# Fitting a minibinder to a Nitrospirota nucleotidyltransferase domain

An arginine stands beside a stretch of aromatic and aliphatic side chains on the helices of our target, a polymerase beta nucleotidyltransferase domain-containing protein from Nitrospirota. Every structure and binding outcome here is computed, and none has been tested by experiment.

Target sequence: MITIKDDVIAKLKSFLLGYDNAIFAFLFGSYAEGSVTRDSDLDIAIFFNSRPDIYMRNELRGELEKMLGKTADLVALNDASPVIRMQVLRKGILLVNKYPMVYNEFFVNTIKEYYDLKQNRKQIEENIFKGRIYA

Starting binder, 63 residues: MDSIRELIYDLVDRLAEDEKFSRDEVERYIRIIEAAAPDDPKLPDGLRAAAEFLREILEEWLR

Folding the sequences together gives this model.
Amino acid sequence: MITIKDDVIAKLKSFLLGYDNAIFAFLFGSYAEGSVTRDSDLDIAIFFNSRPDIYMRNELRGELEKMLGKTADLVALNDASPVIRMQVLRKGILLVNKYPMVYNEFFVNTIKEYYDLKQNRKQIEENIFKGRIYA
Amino acid sequence: MDSIRELIYDLVDRLAEDEKFSRDEVERYIRIIEAAAPDDPKLPDGLRAAAEFLREILEEWLR
């Protein structure tokens, strides 16, 4: 039996393969992790060749929602925090990967930025413990 | 291959949290990642670069 998840993935892959501005993309969030309810939003993360403005992002989201018949949240990986990028890499379903070299750079940079972020939080927490920053 | 990516993610988290890893354990994980890089034509530069970054962190621990 083909699940609703499999149908969504197939439609997304087909659409994104034809969408020139997508370098690589993921399905993530509750849908990717199998915690789906009937009304769950689709979380779609895209790394763009040219970063879309708010109007372009809204247009793309609308096209996806029309095609899928579901509400979609669109994340631009170009602008996402290292925490979100790591979550997407770790738990997301890779939909398309048109330029493996770009994907490789994103992968490594995400790991580096994520590590740096956690080290900065650790330093702030230690400073609070030592009374260096107002607690 | 998915297990190699998961190993990288777990190792990054554990190193960033200073979890109780032995040095031998970390070095073994890095060598596993490096050994996998030549076998994946789709991600070899990414795995190699990730292993290099992890090795740099480990070397800081050794000082």
């Amino acid at each position: 039996m083909i699940t609703i998840k499999d149908d969504v993935i197939a439609k997304l892959k087909s659409f994104l393969l034809g969408y020139d501005n997508a370098i690589f993309a993921f399905l993530f969030g509750s849908y990717a992790e199998g915690s789906v309810t009937r009304d769950s939003d689709l979380d779609i993360a895209i790394f763009f060749n040219s970063r879309p403005d708010i109007y372009m992002r809204n247009e793309l989201r609308g096209e996806l929602e029309k095609m899928l018949g579901k509400t979609a949240d669109l994340v631009a990986l170009n602008d996402a925090s290292p925490v979100i990028r790591m979550q997407v890499l770790r738990k997301g379903i890779l939909l398309v990967n048109k330029y493996p070299m770009v994907y490789n750079e994103f992968f490594v940079n995400t790991i580096k930025e994520y590590y740096d972020l956690k080290q900065n939080r650790k330093q702030i927490e230690e400073n609070i413990f030592k009374g260096r920053i107002y607690a | 291959m998915d297990s190699i990516r998961e190993l990288i993610y777990d190792l990054v988290d554990r190193l960033a949290e200073d979890e109780k890893f032995s040095r031998d354990e970390v070095e073994r994980y890095i060598r596993i990642i490096e050994a996998a890089a030549p076998d994946d034509p789709k991600l070899p530069d990414g795995l190699r670069a990730a292993a290099e970054f992890l090795r740099e962190i480990l070397e800081e621990w050794l000082r």

Mutations are always in the binder. Each design is made from and compared with the working design, the best so far.

## E17L+G46L+I57V

E17 forms a salt bridge with the target's K118, G46 grazes its N104, F107 and V108, and I57 rests on its Y115. Do these mutations help or hurt?

They hurt predicted binding, and no reliable pose emerges. A lost charge pair or crowding at position 46 could be responsible.

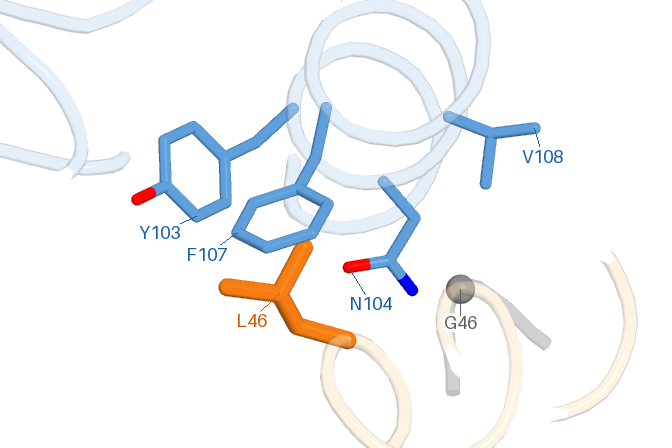
G46L near target Y103, N104, F107 and V108, with the old side chain gray, the new one orange and target residues blue. The close-ups each come from a single predicted structure, whose polar contacts are dashed; some don't hold up in repeat predictions, and the text doesn't count them.

## A49G+I57F

On helix 3, A49 touches the target's V108 and I57 its Y115. Is this pair tolerated without loss of affinity?

No, predicted affinity falls and the docking becomes uncertain. Glycine may loosen the helix, or phenylalanine may be too bulky.

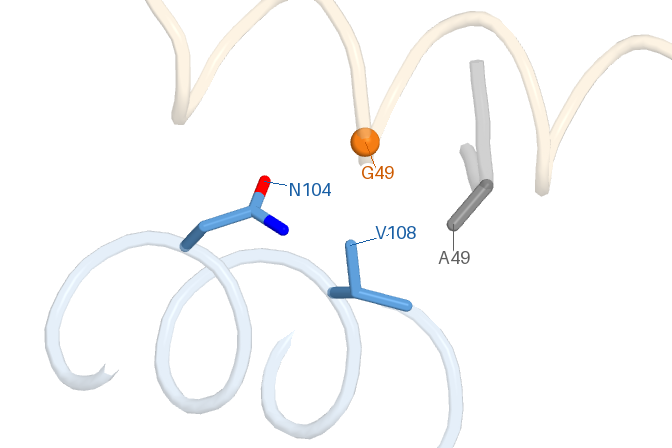
A49G with target N104 and V108.

## V12A

V12, on helix 1, nestles against the target's Y114 and Y115. Keep or toss the alanine?

Toss it: modelled binding worsens, with no dependable pose. Alanine probably cannot fill the space beside the two rings.

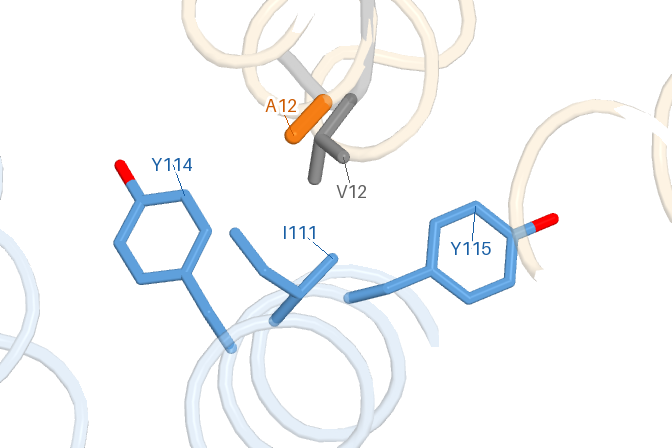
V12A with target I111, Y114 and Y115.

## F53A

F53 lies across the target's I111, K112 and Y115. If it becomes alanine, is binding predicted to drop?

Yes, and the binder can no longer be placed with confidence. Removing the ring likely gives up a broad hydrophobic contact.

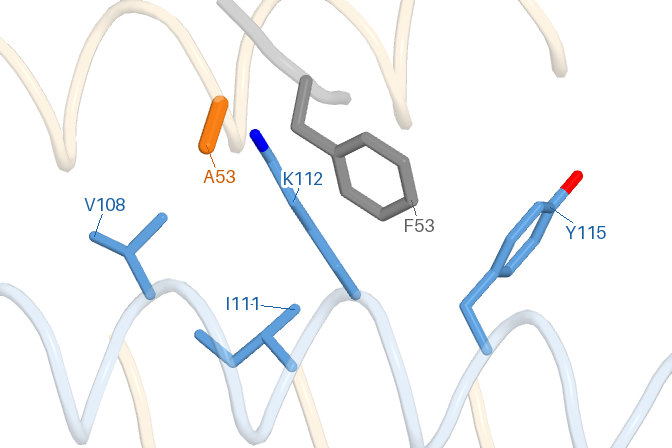
F53A with target V108, I111, K112 and Y115.

## I8W+G46A+F53Y

I8 meets the target's F107 and I111, G46 skims the area around its N104, and F53 covers its I111, K112 and Y115. Does this variant bind more or less avidly?

Less avidly, by prediction, and without a trustworthy pose. All three mutations add bulk, so crowding is plausible, though none can be singled out.

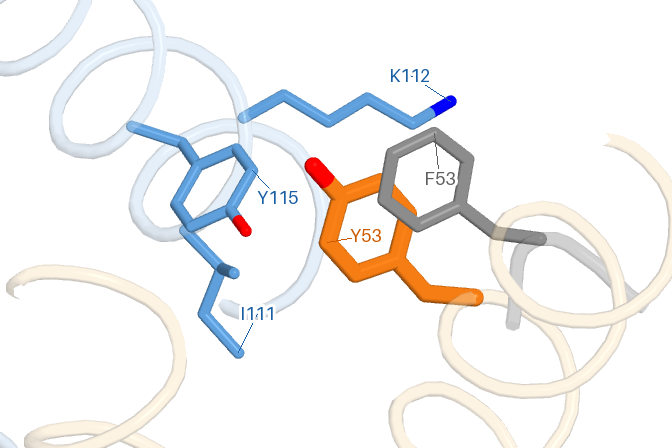
F53Y with target I111, K112 and Y115.

## A49R

A49 presents just a methyl group to the target's V108. Is arginine here a downgrade?

No, it is a predicted upgrade and becomes the working design. R49 keeps the V108 contact and forms a salt bridge with the target's E105, probably because its long stem can cover one while its charged tip reaches the other. Elsewhere, binder A50 gains target F107, while binder D13 loses its salt bridge to K118 and binder L43 leaves Y103.

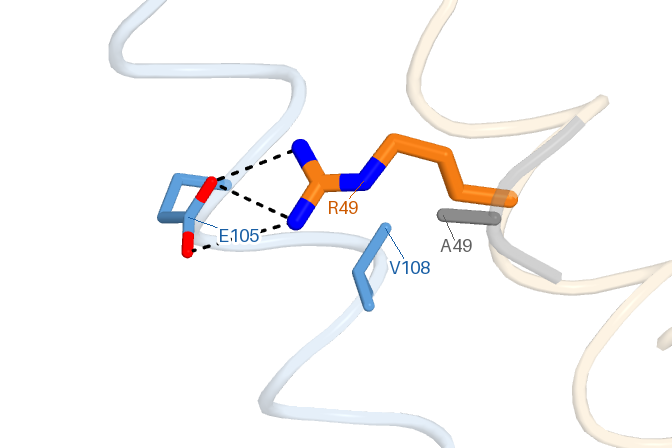
A49R with target E105 and V108.

## A16G+L47V

In the working design, A16 leans on the target's K118 and L47 on its F107. Does shrinking both help or hurt?

It helps predicted binding, and both mutations are carried forward. G16 only brushes K118 and Q119, V47 keeps F107, and binder L15 gains a backbone hydrogen bond with target Q119. Smaller side chains may let the binder settle closer, but their separate effects are unknown.

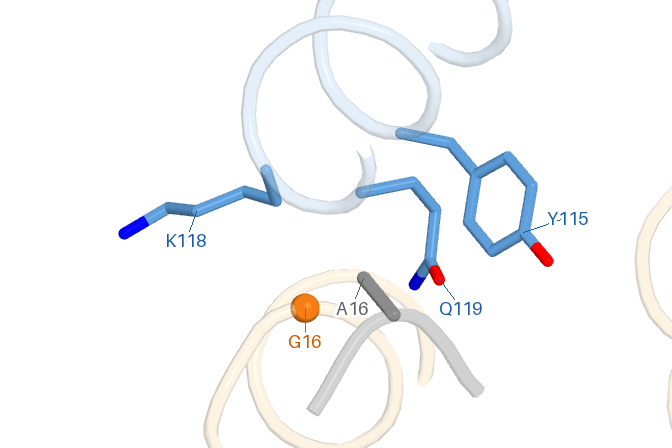
A16G with target Y115, K118 and Q119.

## E17D+L54I+I57V

E17 pairs with the target's K118, L54 grazes its I111, and I57 sits on its Y115. Are these conservative mutations tolerated?

Yes, and predicted affinity even improves, so all three join the working design. D17 keeps the salt bridge, packs against K118 and adds a backbone hydrogen bond with target K122. I54 and V57 touch what their predecessors did. Binder V12 and F53 gain packing on I111, and D13 on Y114. The shorter acid may draw the surfaces together, though the credit belongs to the set.

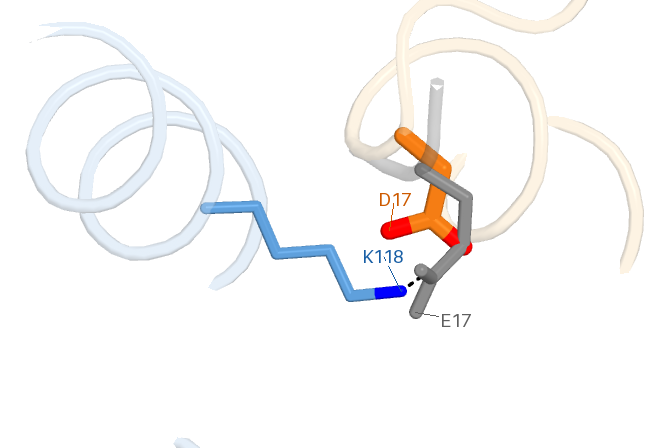
E17D with target K118.

## I4L

I4, early in helix 1, has no lasting contact with the target. Keep or toss the leucine?

Either, as predicted binding is about the same, and the working design keeps I4. Leucine also stays clear of the target, which likely explains the indifference.

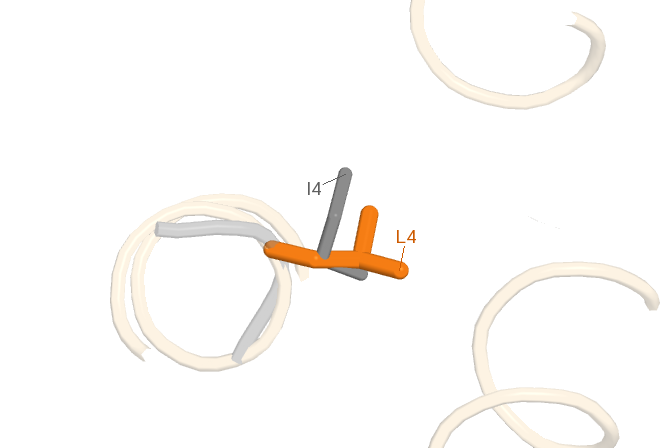
I4L, with no target residue near enough to draw.

## D45N+R49L

D45 brushes the target's N104, while R49 pairs with its E105 and covers its V108. With both charges removed, is binding predicted to drop?

Yes, it drops. N45 still brushes N104 and L49 still covers V108, but the salt bridge is gone. That is the likeliest cause and fits the gain from A49R, although D45N may contribute.

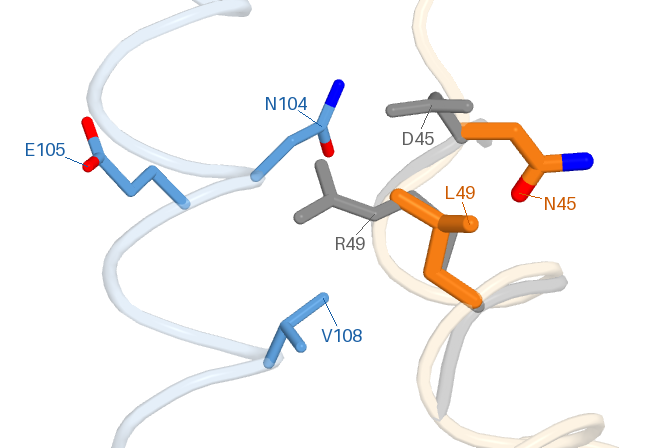
R49L+D45N with target N104, E105 and V108.

## V12A+R14E+L43A

V12 now sits among the target's I111, Y114 and Y115, while R14 and L43 have no regular partner there. Is the variant a tighter or looser binder?

Far looser, in the prediction, with no credible pose. V12A is the main suspect because it also hurts alone, but the other mutations could disturb the binder's fold.

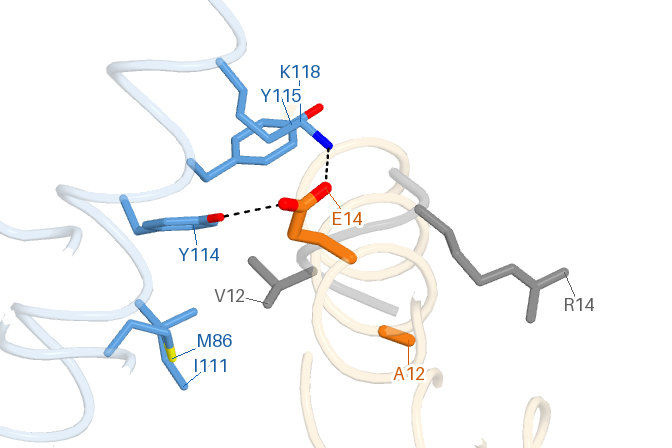
V12A+R14E with target M86, I111, Y114, Y115 and K118.

## D2H

D2, in the binder's opening loop, makes no consistent target contact. Should histidine count as a downgrade?

No, it is essentially a lateral move in predicted binding, and D2 stays. H2 finds no partner either, so the charge here seems to matter little.

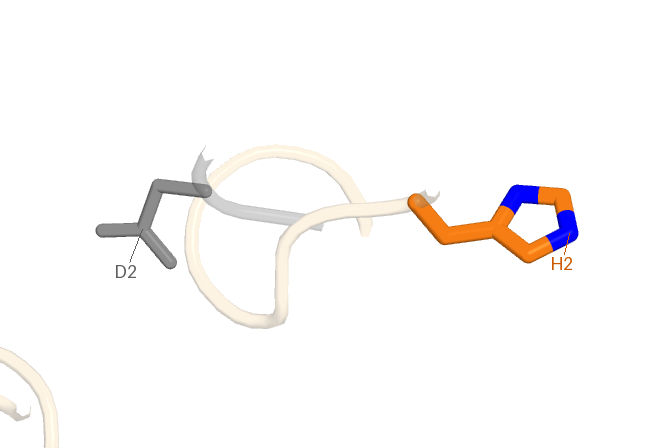
D2H, with the old binder laid onto the new pose and no target residue close enough to draw.

## D10F+D13E+F53I

D10 lightly touches the target's R90. D13 forms salt bridges with its R90 and K118 and both packs and hydrogen-bonds with its Y114. F53 spans its I111, K112 and Y115. Do these mutations help or hurt?

They hurt predicted binding badly. F10 finds no stable contact, E13 holds Y114 and K118 but loses R90, and I53 retains only K112. Binder V12 also slips off I111. Losses in both charge pairing and hydrophobic cover probably add up.

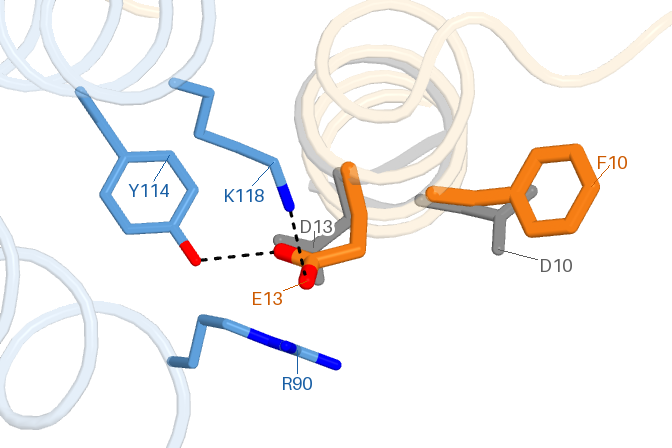
D13E+D10F with target R90, Y114 and K118.

## Y9W

Y9 packs against the target's M86, L89, R90, F107 and I111 and hydrogen-bonds to the L89 backbone. Is tryptophan tolerated?

No, the predicted loss of affinity is large. W9 touches the same residues but lacks the hydrogen bond, and packing disappears between binder D13 and target Y114, and between binder A50 and target I111. The hydroxyl likely anchors the tyrosine, and the larger ring may also push its neighbours away.

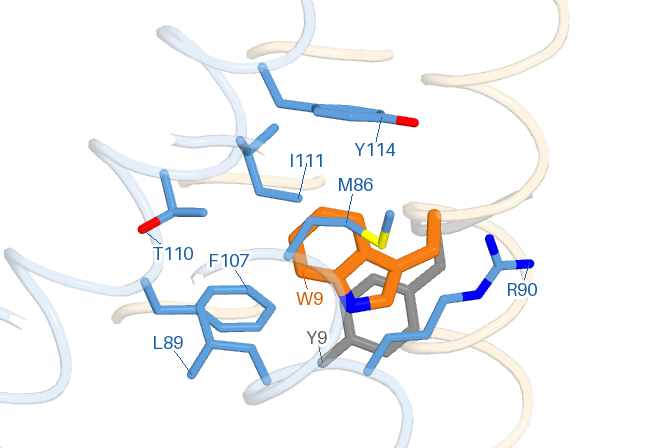
Y9W with target M86, L89, R90, F107, T110, I111 and Y114.

## D18P+G46A+V57H

D18, in a loop, rests on the target's K122, close to the like charge of its E126. G46 makes a backbone hydrogen bond with its N104, and V57 touches its Y115. Keep or toss this set?

Toss it: computed binding is much worse. P18 loses contact, A46 packs on N104 in place of the hydrogen bond, and H57 stays on Y115. Binder E6 gains a salt bridge with R90, but D13 loses its backbone bond with K118 and V47 leaves F107. Proline's rigidity or the added bulk may shift the binder.

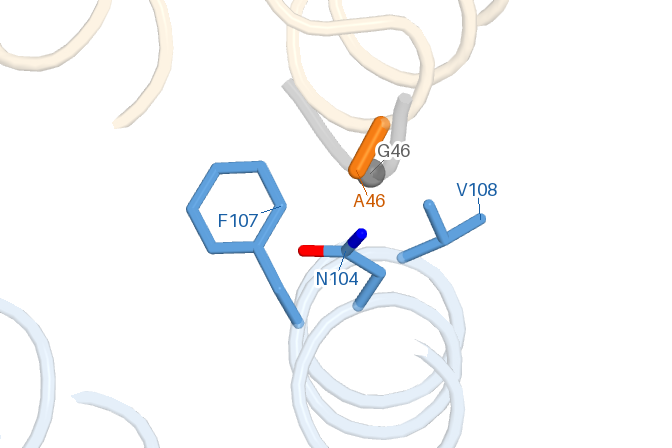
G46A with target N104, F107 and V108.

## E19V+S22T

Neither of the loop residues E19 and S22 reliably touches the target. Is binding predicted to drop when both change?

Yes, it is. V19 and T22 make no lasting contact either, yet binder V12 loses target I111 and D13 loses its packing on Y114. Direct contacts cannot explain this, though a reshaped loop might reposition helix 1.

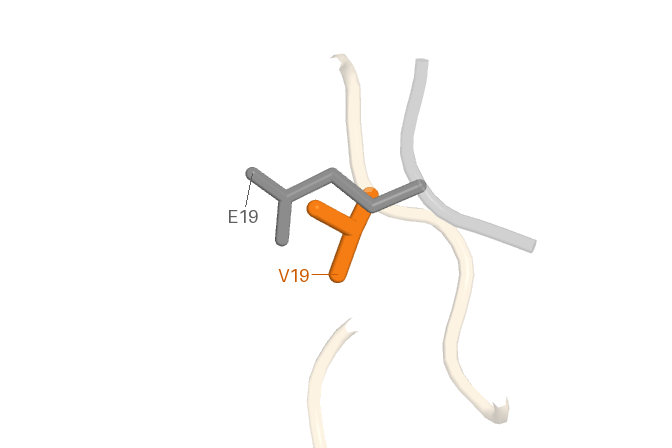
E19V, with no target residue within drawing range.

## D13S

D13 links the target's R90, Y114 and K118. Does the serine variant bind more or less avidly?

Less avidly, according to the prediction. S13 merely grazes Y114 and K118, and the salt bridges and hydrogen bonds are gone. Serine is probably too short, and it has no charge to offer the basic side chains.

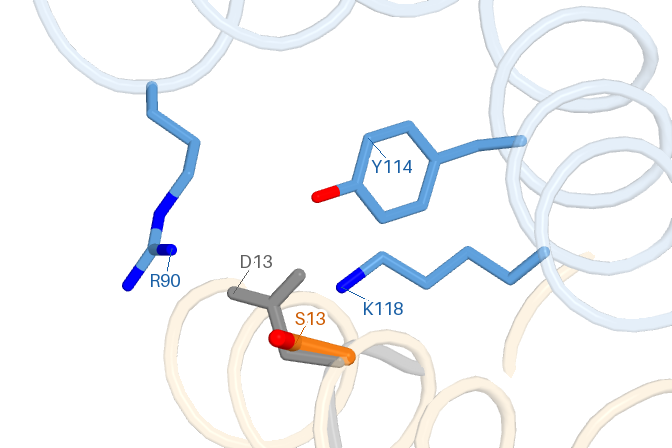
D13S with target R90, Y114 and K118.

## What does this target want from a binder?

The best design overall carries A16G+E17D+L47V+A49R+L54I+I57V. Its predicted binding is far better than that of the starting binder, and its interface is modelled with confidence.

Final sequence: MDSIRELIYDLVDRLGDDEKFSRDEVERYIRIIEAAAPDDPKLPDGVRRAAEFIREVLEEWLR

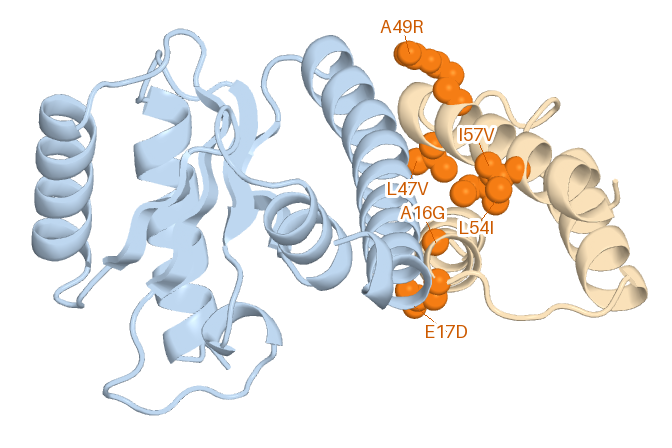
The final complex, with the target pale blue, the binder pale orange and the side chains that differ from the start as orange spheres.

The predictions favor a snug hydrophobic centre over the target's F107, I111, Y114 and Y115. Here the binder needs tyrosine at 9, with its hydroxyl available to the target's L89 backbone, valine at 12 and phenylalanine at 53. Its I8, V47, A50 and V57 extend that cover.

Around the centre, they favor complementary charges: aspartate at 13 for the target's R90 and K118, an acid at 17 for K118, and arginine at 49 for E105. Glycine appears to suit position 46 and is accepted at 16, although neither position is tested alone.

They argue against trimming V12 or F53, enlarging Y9, and removing the charge at 13 or 49. The substitutions tried at positions 2 and 4 make little difference, but the loop from 18 to 22 calls for care, even where it does not touch the target.